# Fitting a nanobody to a glycine-rich strand

A strand rich in glycine and alanine offers few side chains to hold on to. Its backbone can form hydrogen bonds, but a binder has to compete with water for them. That is the problem at this site on an allene oxide cyclase barrel-like domain-containing protein from Streptomyces.

Target sequence: MSKVTNSGTGDTSGLPELSILDGRHRLAVHGLTIHQDSFTIRYTITPPLPGGDDEASILLFLEAEDDLGRTYSDWGGAFGRSPDGTHTDGSITGQPAVAAGAGEIRARITFLRDGEEFPYALTLPLP

Starting nanobody: QVQLVESGGGLVQPGGSLRLSCAASGFSFDDSSIIDGGWFRQAPGQGLEAVAAIFGDDGSTYYADSVKGRFTISRDNSKNTLYLQMNSLRAEDTAVYYCAAVYYYPGRNLFLLLYWGQGTLVTVSS

The two are predicted to dock like this:
Amino acid sequence: MSKVTNSGTGDTSGLPELSILDGRHRLAVHGLTIHQDSFTIRYTITPPLPGGDDEASILLFLEAEDDLGRTYSDWGGAFGRSPDGTHTDGSITGQPAVAAGAGEIRARITFLRDGEEFPYALTLPLP
Amino acid sequence: QVQLVESGGGLVQPGGSLRLSCAASGFSFDDSSIIDGGWFRQAPGQGLEAVAAIFGDDGSTYYADSVKGRFTISRDNSKNTLYLQMNSLRAEDTAVYYCAAVYYYPGRNLFLLLYWGQGTLVTVSS
């Protein structure tokens, strides 16, 4: 592998990994779980986001659509520094149910920090 | 230094009950300025799910729809301890349960977990 970024050849999953927040962190998607009425994106952020101090005022929200034109709304989630302190663990959920026959989710995850938006696009293949 | 220690997990049959406890040190769950208490869970291969929270400023509570009417969060300020009473347990409640000190983003059901423990396993199985 000559380049590091996204090695979709099978030595990694092919799920997205992004440089975020002015290049200070990397967000890696670890899974997309399909529920009866929703879907959940699981991710990690390394190094961990700041937290525990006076304000780690980071809000995160999701906008999504699929390749068939259906749109999905943010249904919330949780994130925080892992118990061993090495990364941030997180998940975020979209609704409604994923459309039958859709091949991918085209997601925008936006971090809000101090009133400033940091949007990031990802494409997640569906099984 | 902040420390959260969960206890009370175990194996229980469907329909049964357990009470989880979380002893905290280094901060107070009833401090109205900053910190709320919460219970979170993670089943194998699933995302981190907020289960319940109790807010430090007024003691109001939040419950995930999946547990409303079955689970009750409470706190004992004299012991700085958070509890989760789990009744009418189902197989779907099987998970590692984490106690956390959290900041809650209103309107998004989004929790920032400031501190959380190692977790306690709850298995609901016949």

All structures and binding effects here are computed rather than measured, so they may be mistaken. Numbering runs sequentially along each chain and follows no antibody scheme.

The nanobody starts with its third binding loop, CDR3, alongside that strand. Binder residues N109, F111 and L113 pair backbone to backbone with target G77 and F79, while L110 and L112 rest against target F79. The framework adds contacts through F40, L48 and W116. Each variant is made from, and compared with, the best design so far, called the template.

## L113V

According to the prediction, L113V makes the binder worse at holding the target. The backbone of L113 bonds to target F79, whereas the variant has no reliably modelled pose. Valine has the same backbone groups, so its shorter, differently branched side chain is the likely cause.

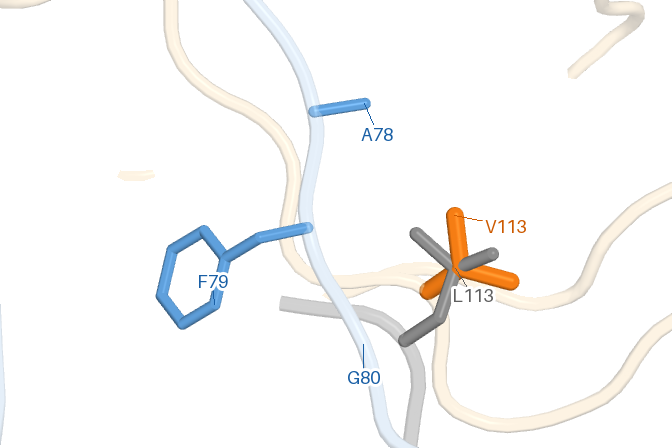
L113V beside target A78, F79 and G80, with the old side chain gray, the new one orange and target residues blue. The close-ups each come from a single predicted structure, whose polar contacts are dashed; the text follows the consensus of the predictions, so the two can differ.

## L110I

The predicted grip of the L110I variant neither tightens nor loosens appreciably. Leucine touches target L59, G77 and F79, while isoleucine touches G76 and F79. Binder Y105 also loses its hydrogen bond to the backbone of target I58. Position 110 seems to tolerate another hydrophobic shape, but the template keeps leucine.

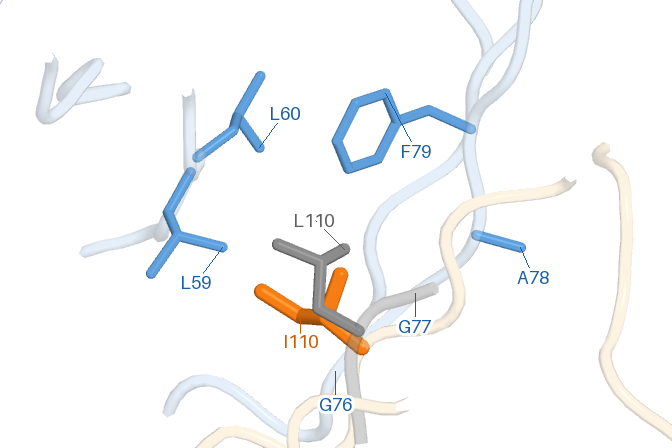
L110I among target L59, G76, G77 and F79.

## F111T

Put simply, F111T is expected to make this binder stick much less tightly. F111 pairs its backbone with target G77 and F79, and with threonine the binder cannot be placed with confidence. Threonine usually suits strands, which suggests that the missing ring matters.

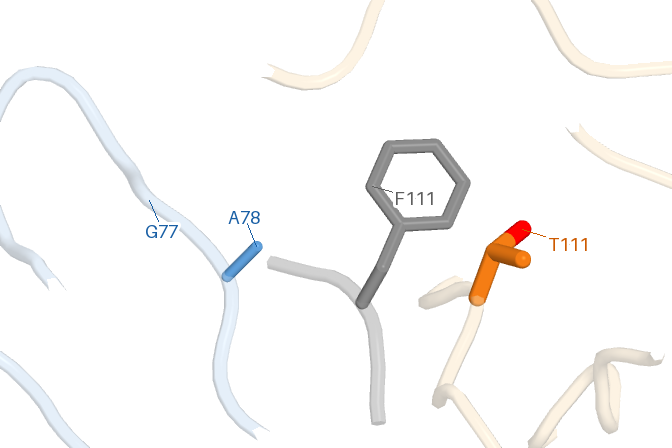
F111T laid onto the template's pose, near target G77 and A78.

## N109D

The prediction is that N109D leaves the binder far worse at holding the target. N109 forms a backbone hydrogen bond with target G77, but the variant finds no convincing pose. Aspartate is almost the same shape, so the trouble may be its negative charge or the loss of a side-chain hydrogen bond donor.

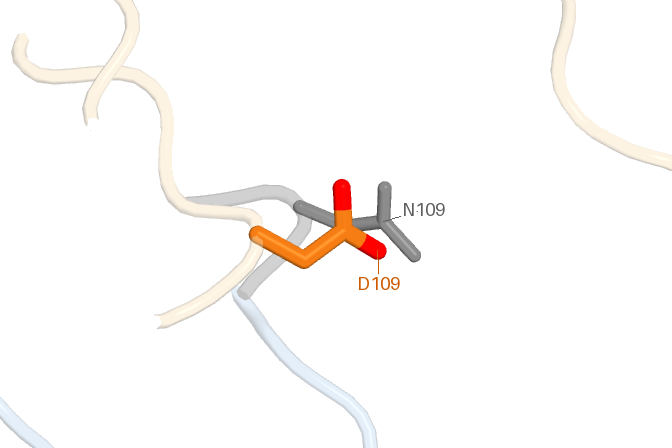
N109D laid onto the template's pose.

## L113S

The modelled grip of the L113S variant loosens sharply. Where leucine pairs with the backbone of target F79, serine yields no dependable complex. Small and polar, it plausibly removes hydrophobic bulk that supports the pairing.

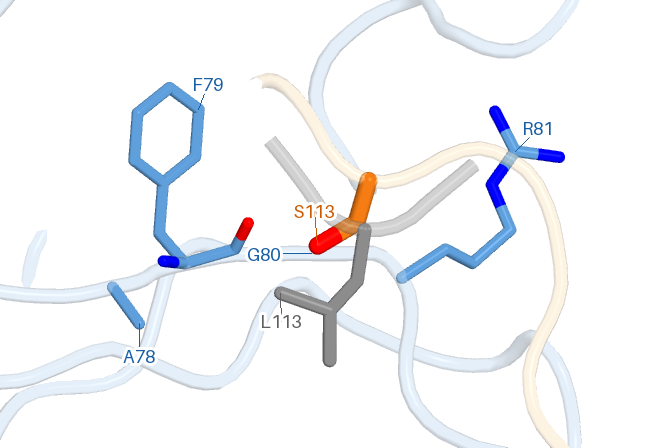
L113S laid onto the template's pose, along target A78 to R81.

## I35K

In short, I35K is predicted to make this binder stick far more tightly, and the variant becomes the template. Position 35 lies in the first binding loop, CDR1, and neither isoleucine nor lysine makes a lasting contact with the target. The contacts do not explain the gain, though an effect on the nanobody's own loops is possible.

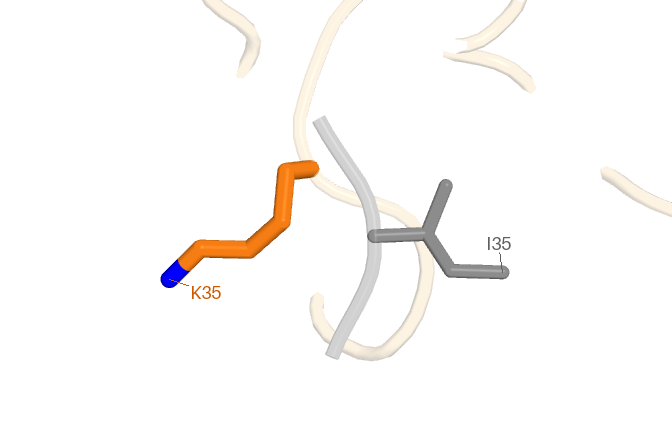
I35K in the binder's CDR1.

## L110M/F111W

By the prediction, L110M/F111W makes the binder better at holding the target, and both mutations join the template. L110 touches target G77 and F79. The longer, more flexible methionine keeps these and adds G76, A78 and I92. W111 preserves the backbone pairing and also lies against target A78, whose small side chain leaves room for a broad ring.

Elsewhere, binder F40 loses contact with target A78, and binder Y105 with target F79. Wider coverage of the strand may outweigh those losses, but neither mutation can be credited alone.

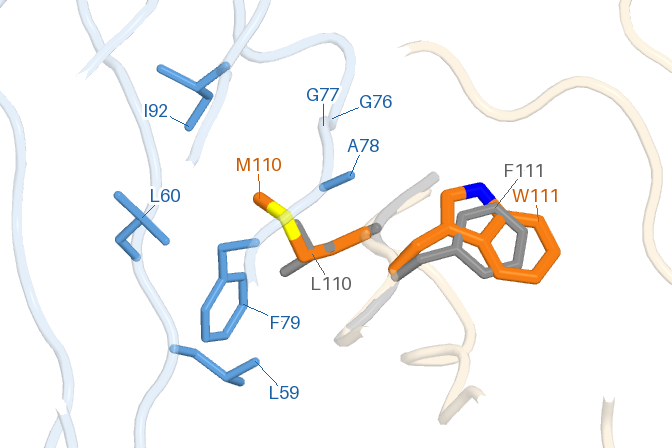
L110M/F111W with target G76 to F79 and I92.

## N109E/L112W

The computed grip of the N109E/L112W variant loosens greatly. In the template, N109 bonds to the backbone of target W75 as well as G77, and L112 leans on target F79. The variant has no trustworthy pose. Added charge, added bulk or both could be responsible.

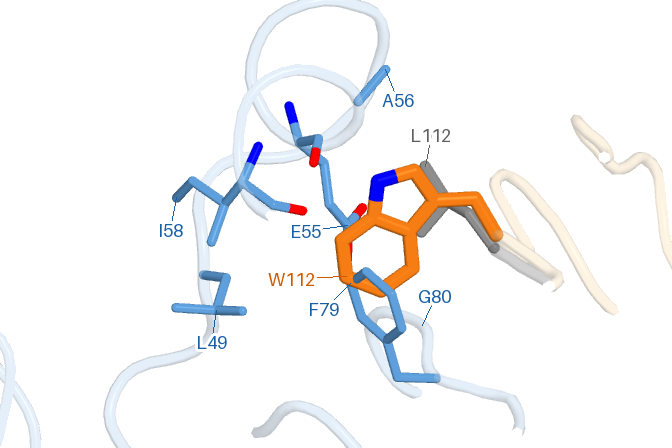
L112W laid onto the template's pose, near target A56, I58 and F79.

## N109P/L114I

Put plainly, N109P/L114I is expected to make this binder stick far less tightly. No clear pose emerges. Proline restricts the backbone and lacks asparagine's hydrogen bond donors, so it probably disrupts the links to target W75 and G77. Binder L114 has no stable target contact in the template, but its mutation could contribute too.

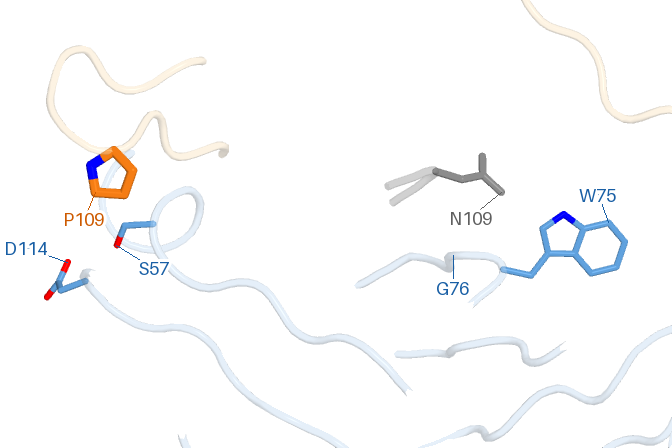
N109P laid onto the template's pose, near target S57, W75 and G76.

## Y105V

According to the prediction, Y105V makes the binder worse at holding the target. Both residues at this CDR3 position touch target L59. The smaller valine may cover that leucine less well than tyrosine's flat ring does.

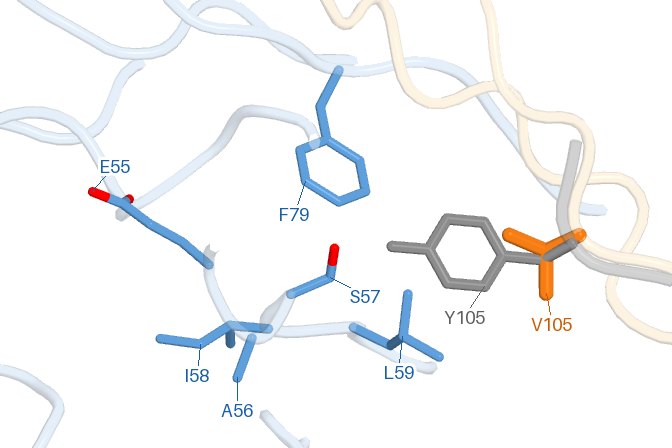
Y105V near target S57, I58 and L59.

## P106G

The predicted grip of the P106G variant stays about the same. Neither residue at this CDR3 position steadily touches the target. Binder Y105 gains a hydrogen bond to target S57 and binder M110 reaches target L60, perhaps because glycine frees the loop. With no clear net benefit, proline stays.

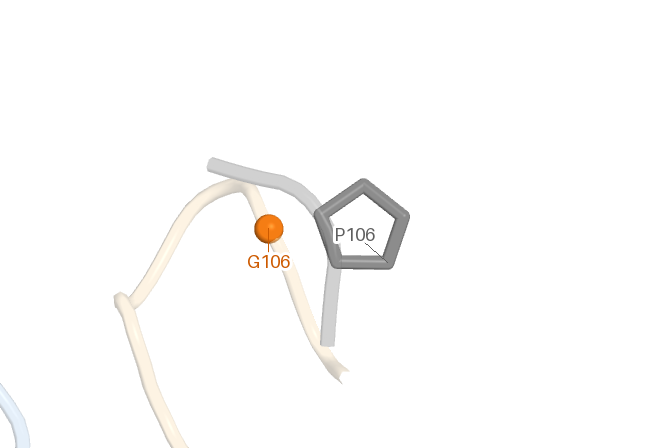
P106G in the binder's CDR3.

## Y105R/L112Y

Simply put, Y105R/L112Y is predicted to make this binder stick much less tightly. R105 still touches target L59, Y112 adds target A56 and G80 to leucine's contact with F79, and M110 gains target L60. A wider set of contacts need not mean a better fit, and these do not reveal which mutation does the harm.

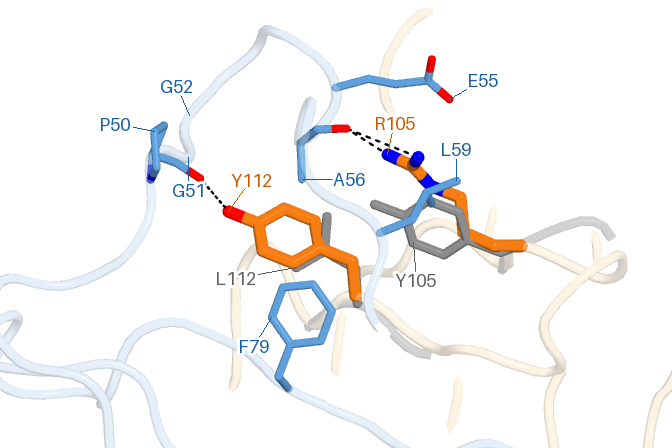
Y105R/L112Y near target E55, A56, L59 and F79.

## Y105H

The prediction has Y105H making the binder worse at holding the target. Histidine keeps the contact with target L59, while binder M110 trades target G76 for L60. A smaller, more polar ring apparently cannot stand in for tyrosine.

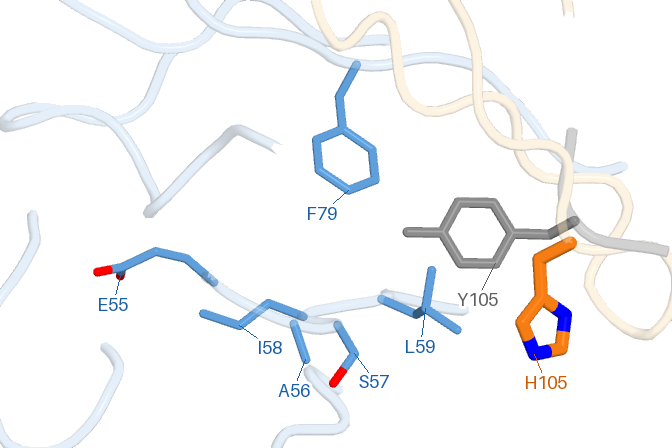
Y105H near target S57, L59 and F79.

## W111S

The modelled grip of the W111S variant loosens drastically. Tryptophan covers target A78 while its backbone bonds to G77 and F79, but serine leaves the binder without a credible pose. As with threonine earlier, a small polar residue seems unable to support this pairing.

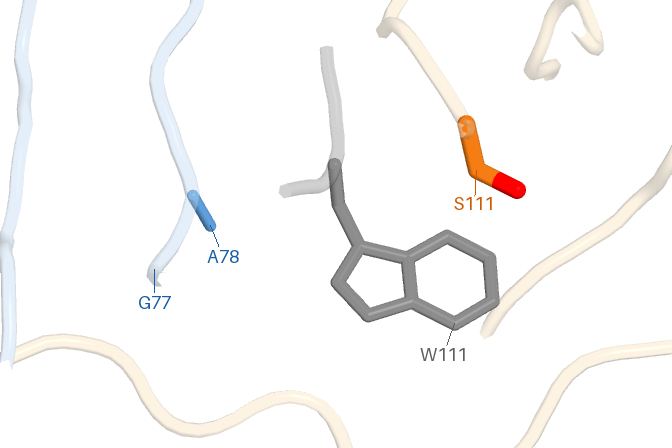
W111S laid onto the template's pose, beside target G77 and A78.

## L113F

In brief, L113F is expected to make this binder stick far less tightly. Leucine's backbone bonds to target F79, while the phenylalanine variant cannot be positioned reliably. Since valine and serine also fall short, position 113 appears to depend on leucine's particular size and shape.

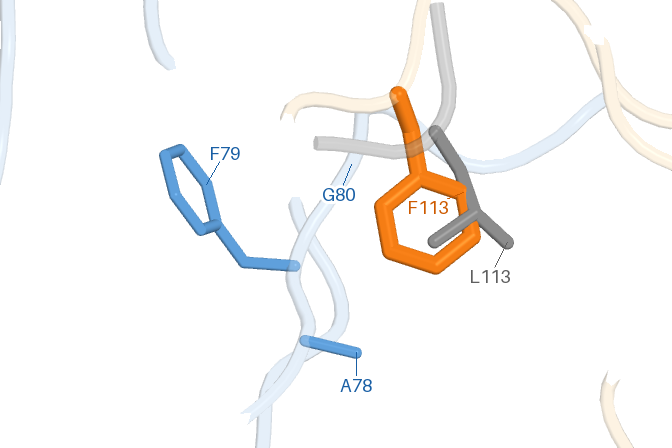
L113F laid onto the template's pose, beside target A78, F79 and G80.

## W111I

According to the prediction, W111I makes the binder far worse at holding the target. The backbone bonds to target G77 and F79 survive, and binder Y105 gains contact with target F79, but position 111 no longer covers target A78. Even a hydrophobic, strand-friendly residue seems a poor substitute for a large ring.

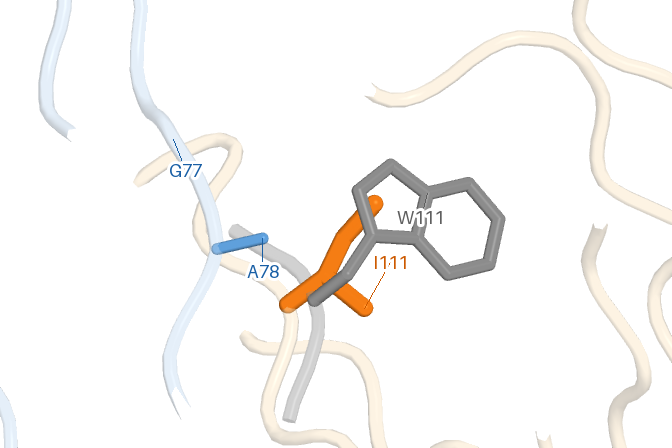
W111I beside target G77 and A78.

## Y105T

The computed grip of the Y105T variant loosens. Threonine still meets target L59, while binder F40 and M110 pick up target A78 and L60, respectively. These contacts do not account for the loss, although every single substitution tried here is smaller than tyrosine and fares worse.

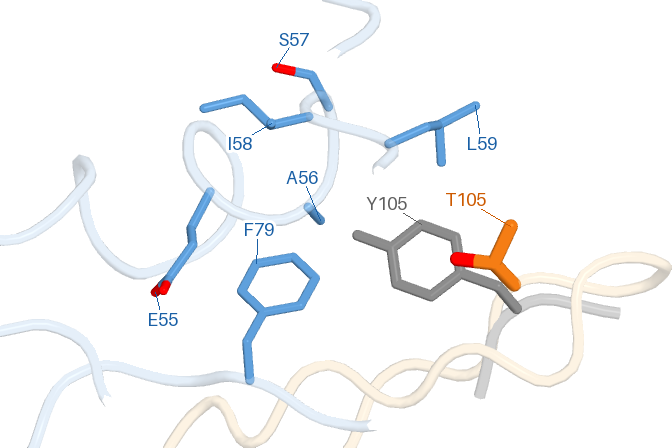
Y105T near target A56, S57 and L59.

## Y103R

Put simply, Y103R is predicted to make this binder stick more tightly, and it is kept. Tyrosine at this CDR3 position has no persistent target contact, whereas arginine hydrogen-bonds to the backbone of target D53. Its long, positive side chain plausibly suits a target loop carrying the acidic D53 and E55. Binder F40 also regains target A78, and binder M110 exchanges target G76 for L60.

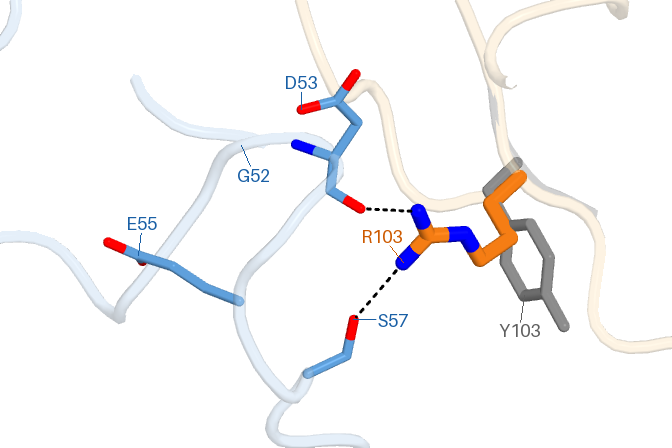
Y103R near target G52, D53, E55 and S57.

## I35K/Y103R/L110M/F111W

The best design of the series carries these four mutations. It has a confidently modelled interface and is predicted to bind far better than the starting nanobody.

Final sequence: QVQLVESGGGLVQPGGSLRLSCAASGFSFDDSSIKDGGWFRQAPGQGLEAVAAIFGDDGSTYYADSVKGRFTISRDNSKNTLYLQMNSLRAEDTAVYYCAAVRYYPGRNMWLLLYWGQGTLVTVSS

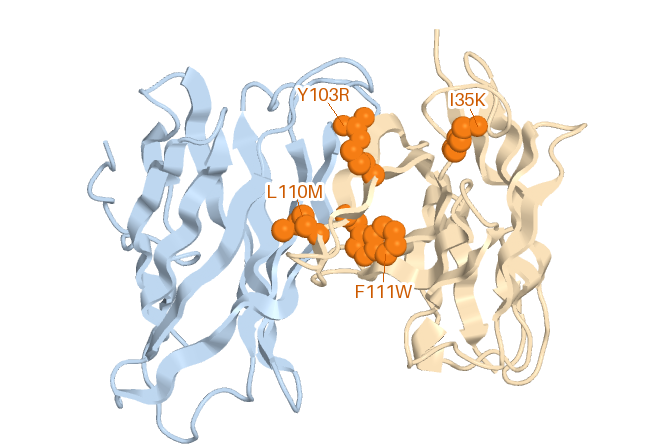
The whole complex, with the target pale blue, the binder pale orange and the side chains of I35K/Y103R/L110M/F111W as orange spheres.

## What this target wants from a binder

The predictions favor a CDR3 that pairs its backbone with target G77 and F79 through binder positions 109, 111 and 113. Side chains matter even there: the preferences are neutral asparagine at 109, a large aromatic residue at 111 and leucine at 113. Between them, hydrophobic M110 and L112 cover target F79, with some latitude in shape at 110.

Around that core, the favored binder has tyrosine at 105 against target L59, arginine at 103 reaching the acidic target loop, and lysine at 35 despite its lack of steady contact. The framework extends the modelled interface, with F40 and L48 on target A78 and W116 along target R81 to P83, though no variant tests these positions.

The predictions argue against aspartate at 109, smaller residues at 105, non-aromatic residues at 111, and either shrinking or enlarging L113. Glutamate or proline at 109 and large rings at binder position 112 also look risky, although that evidence comes only from paired mutations.